Researcher: The target is the bacterial biotin carboxyl carrier protein of acetyl-CoA carboxylase: MKEEDLLKKLVQFMKEEGLLELEIRRWGRHIRIVRGHTKPSPTTPREEEPQELPRTEDNLYTIKAPMVGMFYRAPGPGAEPFVREGDRVRVGQTVCIIEAMKIMNEIESEVDGTIVEVLAENAQPVEYGQELFLVRLD

The starting binder is a nanobody: EVQLVESGGGLVQAGGSLRLSCAASGFVFSDDIFGWYRQAPGKQRVVVASIFSRGSTYYPDSVKGRFTISRDNAKNTVYLQMNSLKPEDTAVYYCAKMDGSDPDEVHWGQGTQVTVSS

In silico complex, binder last:
């Protein structure tokens, strides 16, 4: 695709969504577009967890990344996530996958409990030991 | 605007093989995630293969060992090689794409029919 065609599509997208700034960083490509001084409509925040912290450390467990890689919540584009906030999980149940060095690694829950929060973002890199899920133990 | 066009479907006898192609155009990047799905009449659309941003793949047990997803980034094309086909594989097959940097946006093709006869 011609660079001009790409830029036109990006600008049109920004206009339709009311964005003031768009930045894309990919392998050797860095595109940043800043529109003029126009305030977009307020973005409604996505539903978030209650603002209070989860109570008590004695029944909470954090599932952490056992390796560096790309974190995915689902087995493919548009598929249902392996787990969602509020879901019950059992020992051995797949909760996500981490792609490392072209190897897909299914990450299993080490505990029985209920997912309180998904702490990592789909399709984003994670580090060794990074918190992935907060689980309330039974 | 991303467009996905599947091809390669058709009628094949049980035990046979077929290769589906998904030609992608528009904003397509080498770290985009692709999947193949199928939907039999009266059934939910289900994943049968995925290829992730670093090239790792996923297959459900029902097709593991028989189906292979691959991609050719130079052609912006994703393939599904289907071997040892069974009548149960009869379905409309769809290609899907997710942007590696915007996981909330999923693009779907129009589908291609695969019919496996006894």
């Amino acid at each position: 695709m011609k660079e001009e065609d790409l830029l036109k599509k990006l600008v049109q997208f920004m206009k339709e969504e009311g964005l003031l700034e768009l930045e894309i960083r990919r392998w050797g490509r860095h595109i940043r577009i800043v529109r003029g001084h126009t305030k977009p409509s307020p973005t409604t925040p996505r539903e978030e967890e209650p603002q209070e912290l989860p109570r008590t450390e004695d029944n909470l467990y954090t599932i952490k990344a056992p390796m560096v890689g790309m974190f995915y919540r689902a087995p493919g584009p548009g598929a249902e996530p392996f787990v969602r906030e509020g879901d019950r999980v059992r020992v051995g149940q797949t909760v996500c996958i981490i792609e490392a060095m072209k190897i897909m690694n299914e990450i299993e829950s080490e505990v029985d409990g209920t997912i309180v929060e998904v702490l990592a973002e789909n399709a984003q890199p994670v580090e060794y030991g990074q918190e992935l899920f907060l689980v309330r133990l039974d | 605007e991303v467009q996905l066009v599947e091809s390669g479907g058709g009628l094949v006898q049980a035990g046979g093989s077929l290769r589906l192609s998904c030609a992608a155009s528009g904003f397509v990047f080498s770290d985009d995630i692709f999947g193949w799905y199928r939907q039999a009449p009266g059934k939910q659309r289900v994943v049968v293969a995925s290829i992730f941003s670093r090239g790792s793949t996923y297959y459900p047990d029902s097709v593991k060992g028989r189906f292979t997803i691959s991609r050719d980034n130079a052609k912006n094309t994703v393939y599904l090689q289907m071997n040892s086909l069974k009548p149960e594989d009869t379905a409309v097959y769809y290609c899907a794409k997710m942007d590696g940097s915007d996981p909330d946006e999923v693009h779907w093709g129009q589908g291609t029919q695969v019919t496996v006869s006894s």

How does it sit?

Modeller: Its CDR2 hydrogen-bonds to target Glu99 through residues 53 to 56, numbered sequentially rather than by an antibody scheme. Binder Phe52 and Tyr58 cover a patch formed by target Tyr72, Pro75, Ile97 and Met104. Binder Tyr37 and Ser50 bond to the backbone of the target loop around Pro77. Every structure and effect on binding here is computed, not measured.

Researcher: Gain, loss or no change from proline in place of binder Asp99?

Modeller: No predicted change. This CDR3 aspartate only grazes target Arg26, and proline makes no lasting contact.

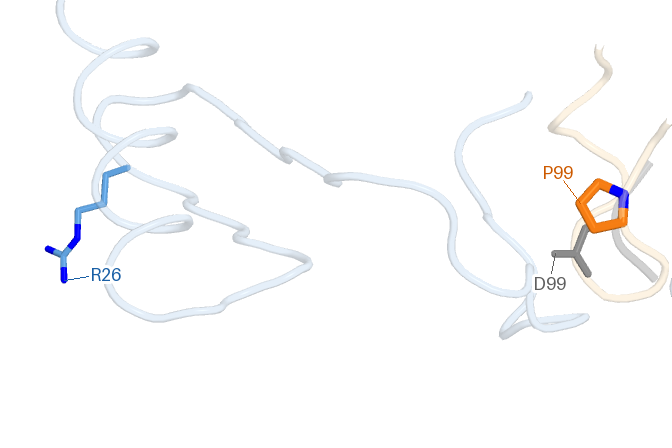
Proline in place of Asp99 near target Arg26, with the old side chain gray, the new orange and target residues blue. In every panel, a dashed line is a polar contact in that particular model; the text counts only contacts that most of the models share.

Researcher: Do glycine in place of Arg54, threonine in place of Met98 and alanine in place of Pro103 destabilize the association?

Modeller: No, modelled stability is about the same. Glycine gives up packing against target Met70 and Glu99 but keeps the backbone bond to Glu99, while threonine still meets target Pro77.

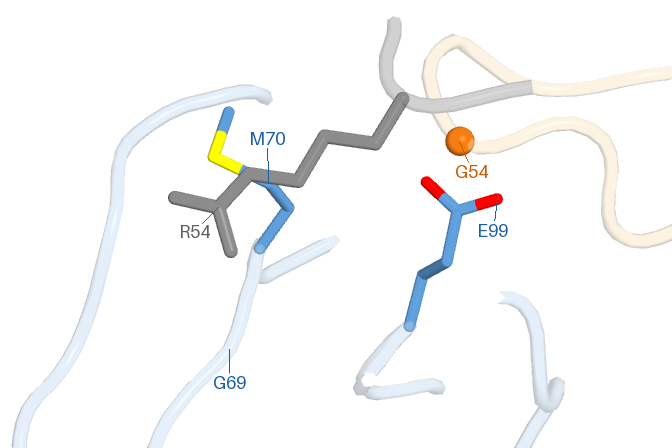
Glycine in place of Arg54, beside target Met70 and Glu99.

Researcher: Does threonine in place of Arg54 weaken or strengthen the association?

Modeller: It is predicted to weaken it. A side-chain bond to target Glu99 replaces the backbone bond, and binder Phe52 shifts from target Pro75 and Ile97 to Met104. Since glycine is tolerated, this rearrangement probably matters more than losing arginine.

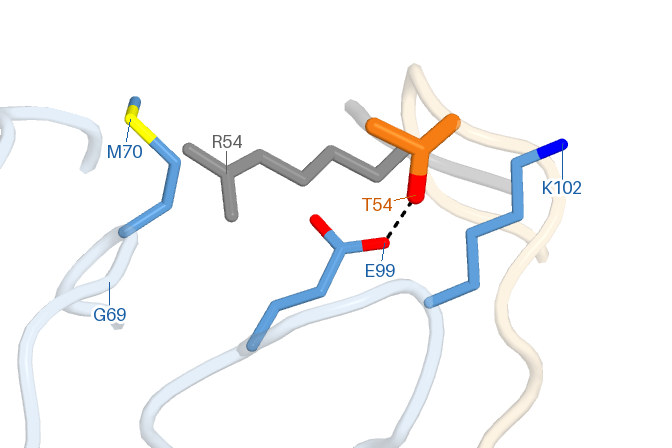
Threonine in place of Arg54, near target Met70, Glu99 and Lys102.

Researcher: Take glutamine in place of Asp31, asparagine in place of Tyr58 and glycine in place of Ser101. Is binding poorer than the current lead's, comparable or stronger?

Modeller: Far poorer in the prediction, with no reliable placement. Only Tyr58 has a steady contact to lose, against target Pro75 and Met104, so it is my suspect, though no swap is isolated.

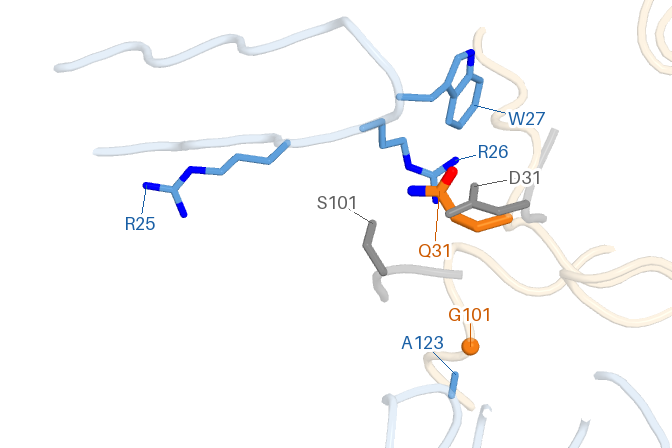
Glycine in place of Ser101 and glutamine in place of Asp31, overlaid on the earlier pose near target Arg26 and Trp27.

Researcher: I only want improvements. Does a design with aspartate in place of Phe29, tyrosine in place of Phe52 and glycine in place of Arg54 qualify?

Modeller: It doesn't; predicted binding falls and the pose is uncertain. The added hydroxyl may suit Phe52's largely nonpolar surroundings poorly, but the new CDR1 charge could also contribute.

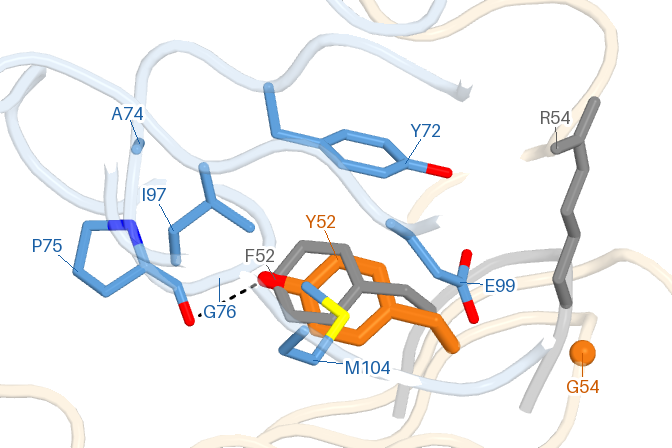
Tyrosine in place of Phe52 and glycine in place of Arg54, near target Tyr72, Pro75, Ile97 and Glu99.

Researcher: Gain, loss or no change from tyrosines in place of Asp31 and Gly55?

Modeller: No computed change. Tyr31 gains contact with target Trp27, without evident benefit. Tyr55 keeps the bond to target Glu99, which needs only backbone.

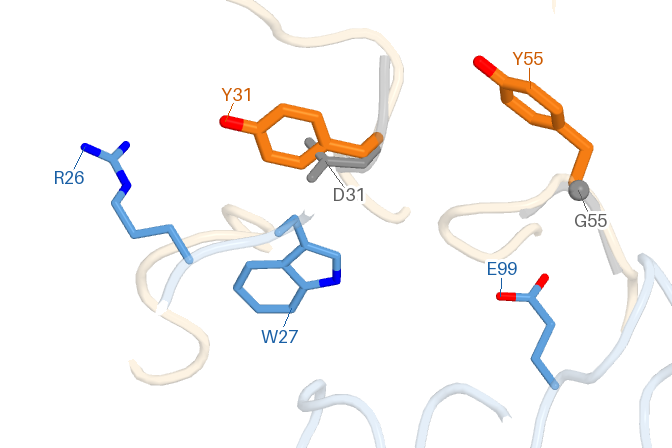
Tyrosines in place of Gly55 and Asp31, with target Arg26, Trp27 and Glu99.

Researcher: Do methionine in place of Gly35, valine in place of Ala96 and tyrosine in place of Gly100 make the association less stable?

Modeller: Yes, predicted stability drops sharply, and no dependable pose emerges. Positions 35 and 96 skim target Pro77, and position 100 skims target Ala123. All three grow, so crowding is plausible.

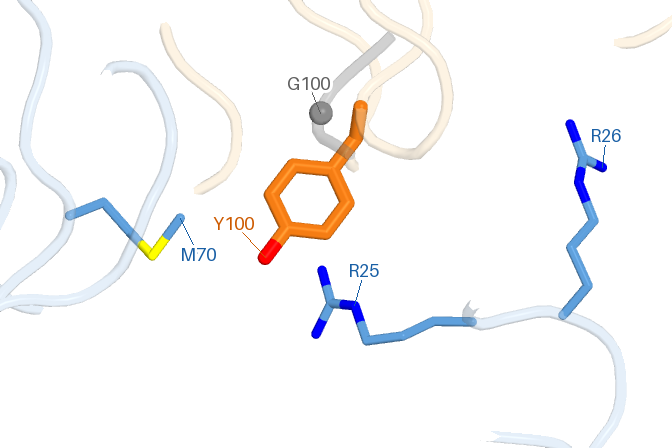
Tyrosine in place of Gly100, with target Arg25, Arg26 and Met70.

Researcher: Do leucine in place of Ser50 and phenylalanine in place of Lys97 weaken or strengthen binding?

Modeller: They greatly weaken modelled binding and leave the placement unclear. Leucine cannot reproduce serine's hydrogen bond to the backbone of target Pro75, although the ring introduced near target Pro77 may share responsibility.

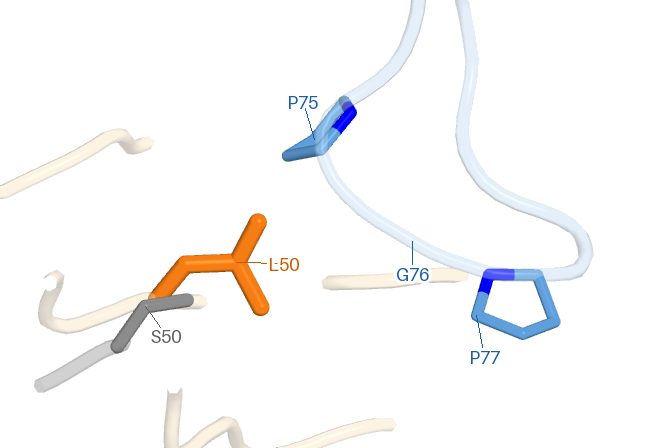
Leucine in place of Ser50, beside target Pro75, Gly76 and Pro77.

Researcher: With glycine in place of Ser50, is binding poorer, comparable or stronger?

Modeller: It is predicted to be far poorer, again without a trustworthy pose. Glycine adds no bulk, which points to the missing hydroxyl as a problem common to both replacements.

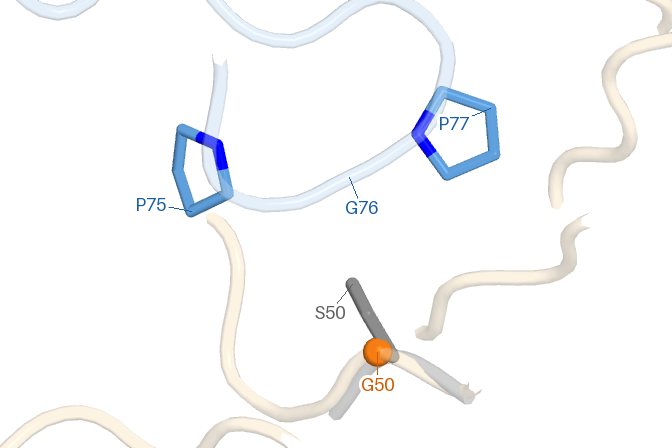
Glycine in place of Ser50, beside target Pro75, Gly76 and Pro77.

Researcher: Does tryptophan in place of Ser53 qualify as an improvement?

Modeller: It doesn't; expected binding falls steeply, and the pose is unresolved. Serine bonds to target Tyr72 and Glu99, an arrangement that a bulky ring probably disrupts.

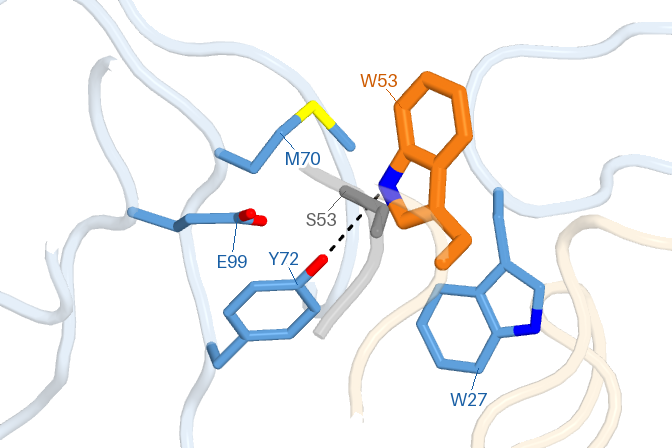
Tryptophan in place of Ser53, among target Trp27, Met70, Tyr72 and Glu99.

Researcher: Gain, loss or no change from alanine in place of Ile33 and tyrosine in place of Gly35?

Modeller: A large predicted loss, with no settled placement. Alanine may sacrifice CDR1's packing against target Tyr72 and Pro77, while tyrosine may crowd that proline.

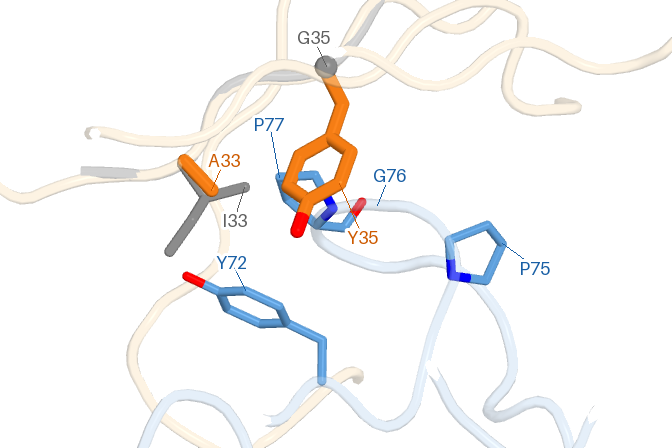
Tyrosine in place of Gly35 and alanine in place of Ile33, overlaid on the earlier pose near target Tyr72 and Pro77.

Researcher: Do methionine in place of Ile33 and tyrosines in place of Ser53 and Ser101 destabilize the association?

Modeller: Yes, computed stability falls. The new side chains add packing against target Leu6, Arg26, Trp27 and Met70. However, binder positions 53 to 55 lose their bonds to target Glu99, which may outweigh those additions.

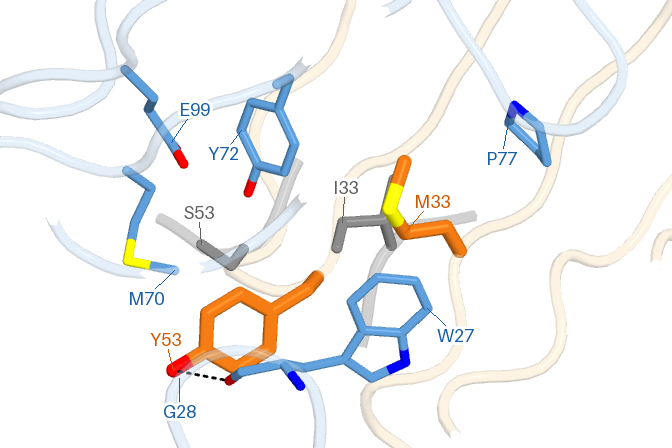
Tyrosine in place of Ser53 and methionine in place of Ile33, near target Trp27, Met70, Tyr72 and Glu99.

Researcher: Do arginine in place of Gly55 and glycine in place of Ser56 weaken or strengthen the association?

Modeller: They are predicted to strengthen it, and this becomes the current lead. Both keep backbone bonds to target Glu99, and Arg55 rests against target Lys102. Ser56's side-chain contacts vanish, while binder Phe52 moves to target Met104 and binder Tyr58 to target Ile97. Glycine may let the turn settle better, but neither swap is tested alone.

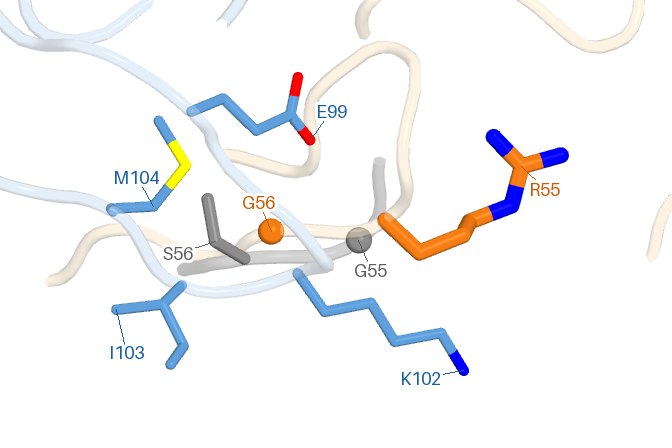
Glycine in place of Ser56 and arginine in place of Gly55, near target Glu99, Lys102 and Met104.

Researcher: With leucine in place of Ser50, arginine in place of Tyr58 and methionine in place of Lys97, how does binding compare with that lead's?

Modeller: Modelled binding is far poorer, with no credible pose. Ser50's hydroxyl is gone again, and a charge replaces the ring covering target Pro75 and Ile97. Either could hurt.

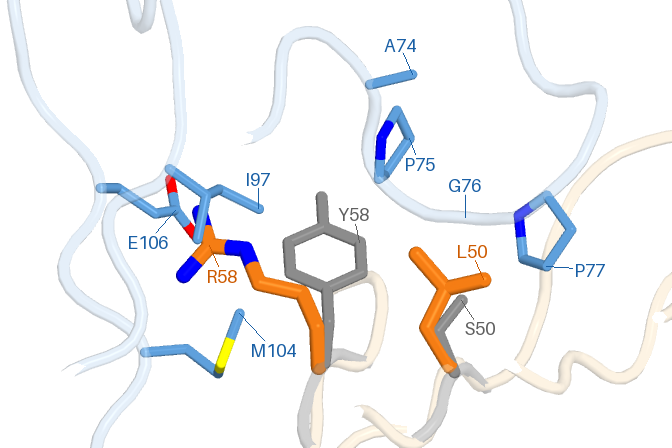
Arginine in place of Tyr58 and leucine in place of Ser50, overlaid on the earlier pose near target Pro75, Ile97 and Met104.

Researcher: Does methionine in place of Gly100 qualify as an improvement?

Modeller: It qualifies; predicted binding rises, and the swap joins the current lead. Glycine hardly reaches target Ala123, whereas methionine lies against both it and target Tyr72. The flexible, nonpolar chain apparently fills unused space.

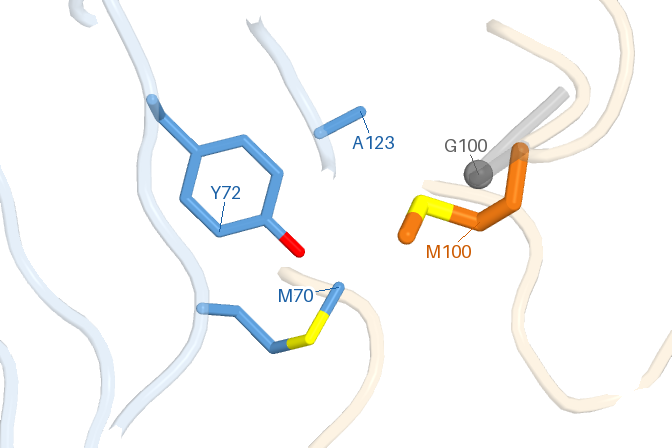
Methionine in place of Gly100, beside target Met70, Tyr72 and Ala123.

Researcher: Gain, loss or no change from valine in place of Phe34 and methionine in place of Pro103?

Modeller: A predicted loss, which the contacts don't readily explain. Met103 gains packing against target Ala123, position 34 stays marginal, and binder Phe52 takes over target Ile97 from binder Tyr58.

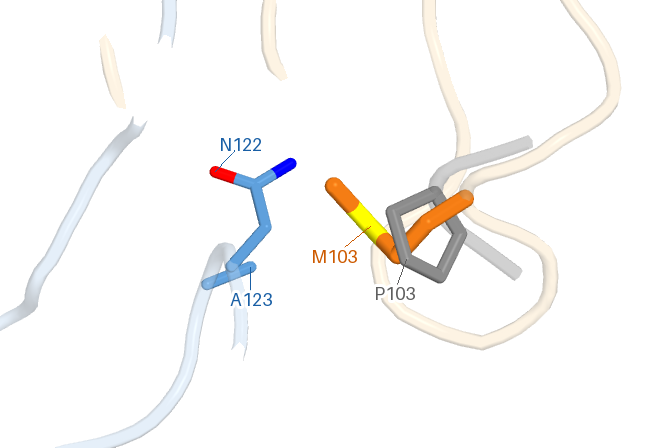
Methionine in place of Pro103, beside target Asn122 and Ala123.

Researcher: Do valine in place of Ile33 and glycines in place of Arg54 and Arg55 make the association less stable?

Modeller: No, modelled stability rises, making this the current lead. Val33 keeps target Pro77 but releases target Tyr72, which binder Met98 now reaches. The glycines shed the arginines' packing yet retain their backbone bonds to target Glu99. A glycine-rich turn may wrap that carboxylate more comfortably, though the credit cannot be divided.

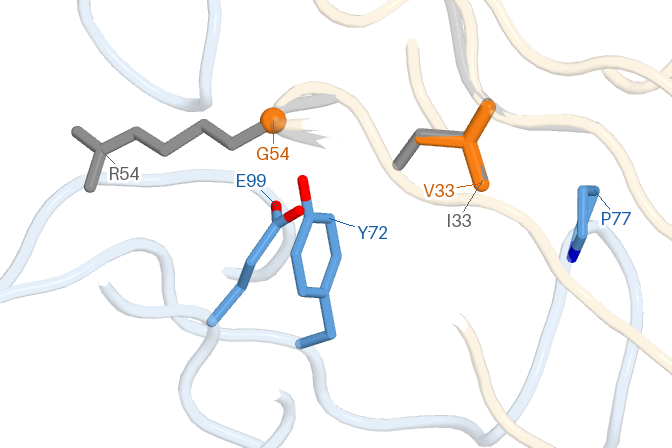
Glycine in place of Arg54 and valine in place of Ile33, with the old binder overlaid on the new pose near target Tyr72, Pro77 and Glu99.

Researcher: Which design is best overall?

Modeller: That one: EVQLVESGGGLVQAGGSLRLSCAASGFVFSDDVFGWYRQAPGKQRVVVASIFSGGGTYYPDSVKGRFTISRDNAKNTVYLQMNSLKPEDTAVYYCAKMDMSDPDEVHWGQGTQVTVSS

It carries Val33, Gly54, Gly56 and Met100, with position 55 back to glycine. Its predicted binding is far better than the start's, and its interface is confidently modelled. Binder Asp31, Asp32 and Asp99 also form salt bridges with target Arg26, which cannot be traced to any single swap.

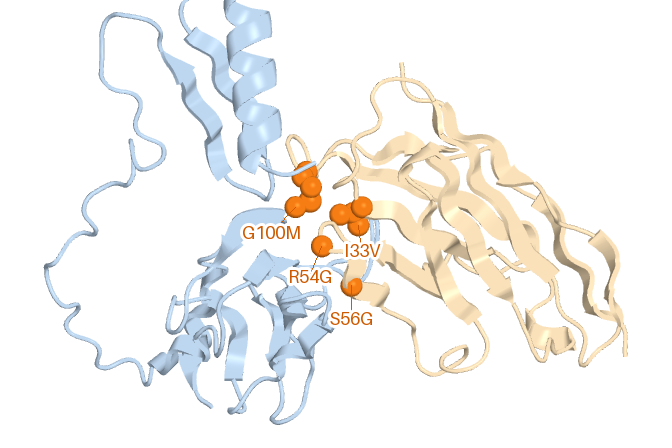
The final complex, with the target pale blue, the binder pale orange and side chains that differ from the start as orange spheres.

Researcher: What does this target want from a binder?

Modeller: The predictions favor a compact CDR2 turn around target Glu99, with serine at 53 and glycines at 54 to 56 offering backbone bonds. Along the backbone of the target's proline-rich loop, they favor Ser50's small hydroxyl, accompanied by binder Tyr37, which is never varied.

The favored packing comes from aromatic Phe52 and Tyr58 around target Pro75, and from nonpolar Val33, Met98 and Met100 across target Pro77, Tyr72 and Ala123. Binder aspartates complement target Arg26.

The predictions argue against removing Ser50's hydroxyl, placing large rings at 53 or using threonine at 54. Less certainly, because those swaps come in groups, they disfavor bulk at 35 and losing the ring at 58. Extra contacts alone do not ensure better predicted binding, especially when they cost backbone bonds to target Glu99.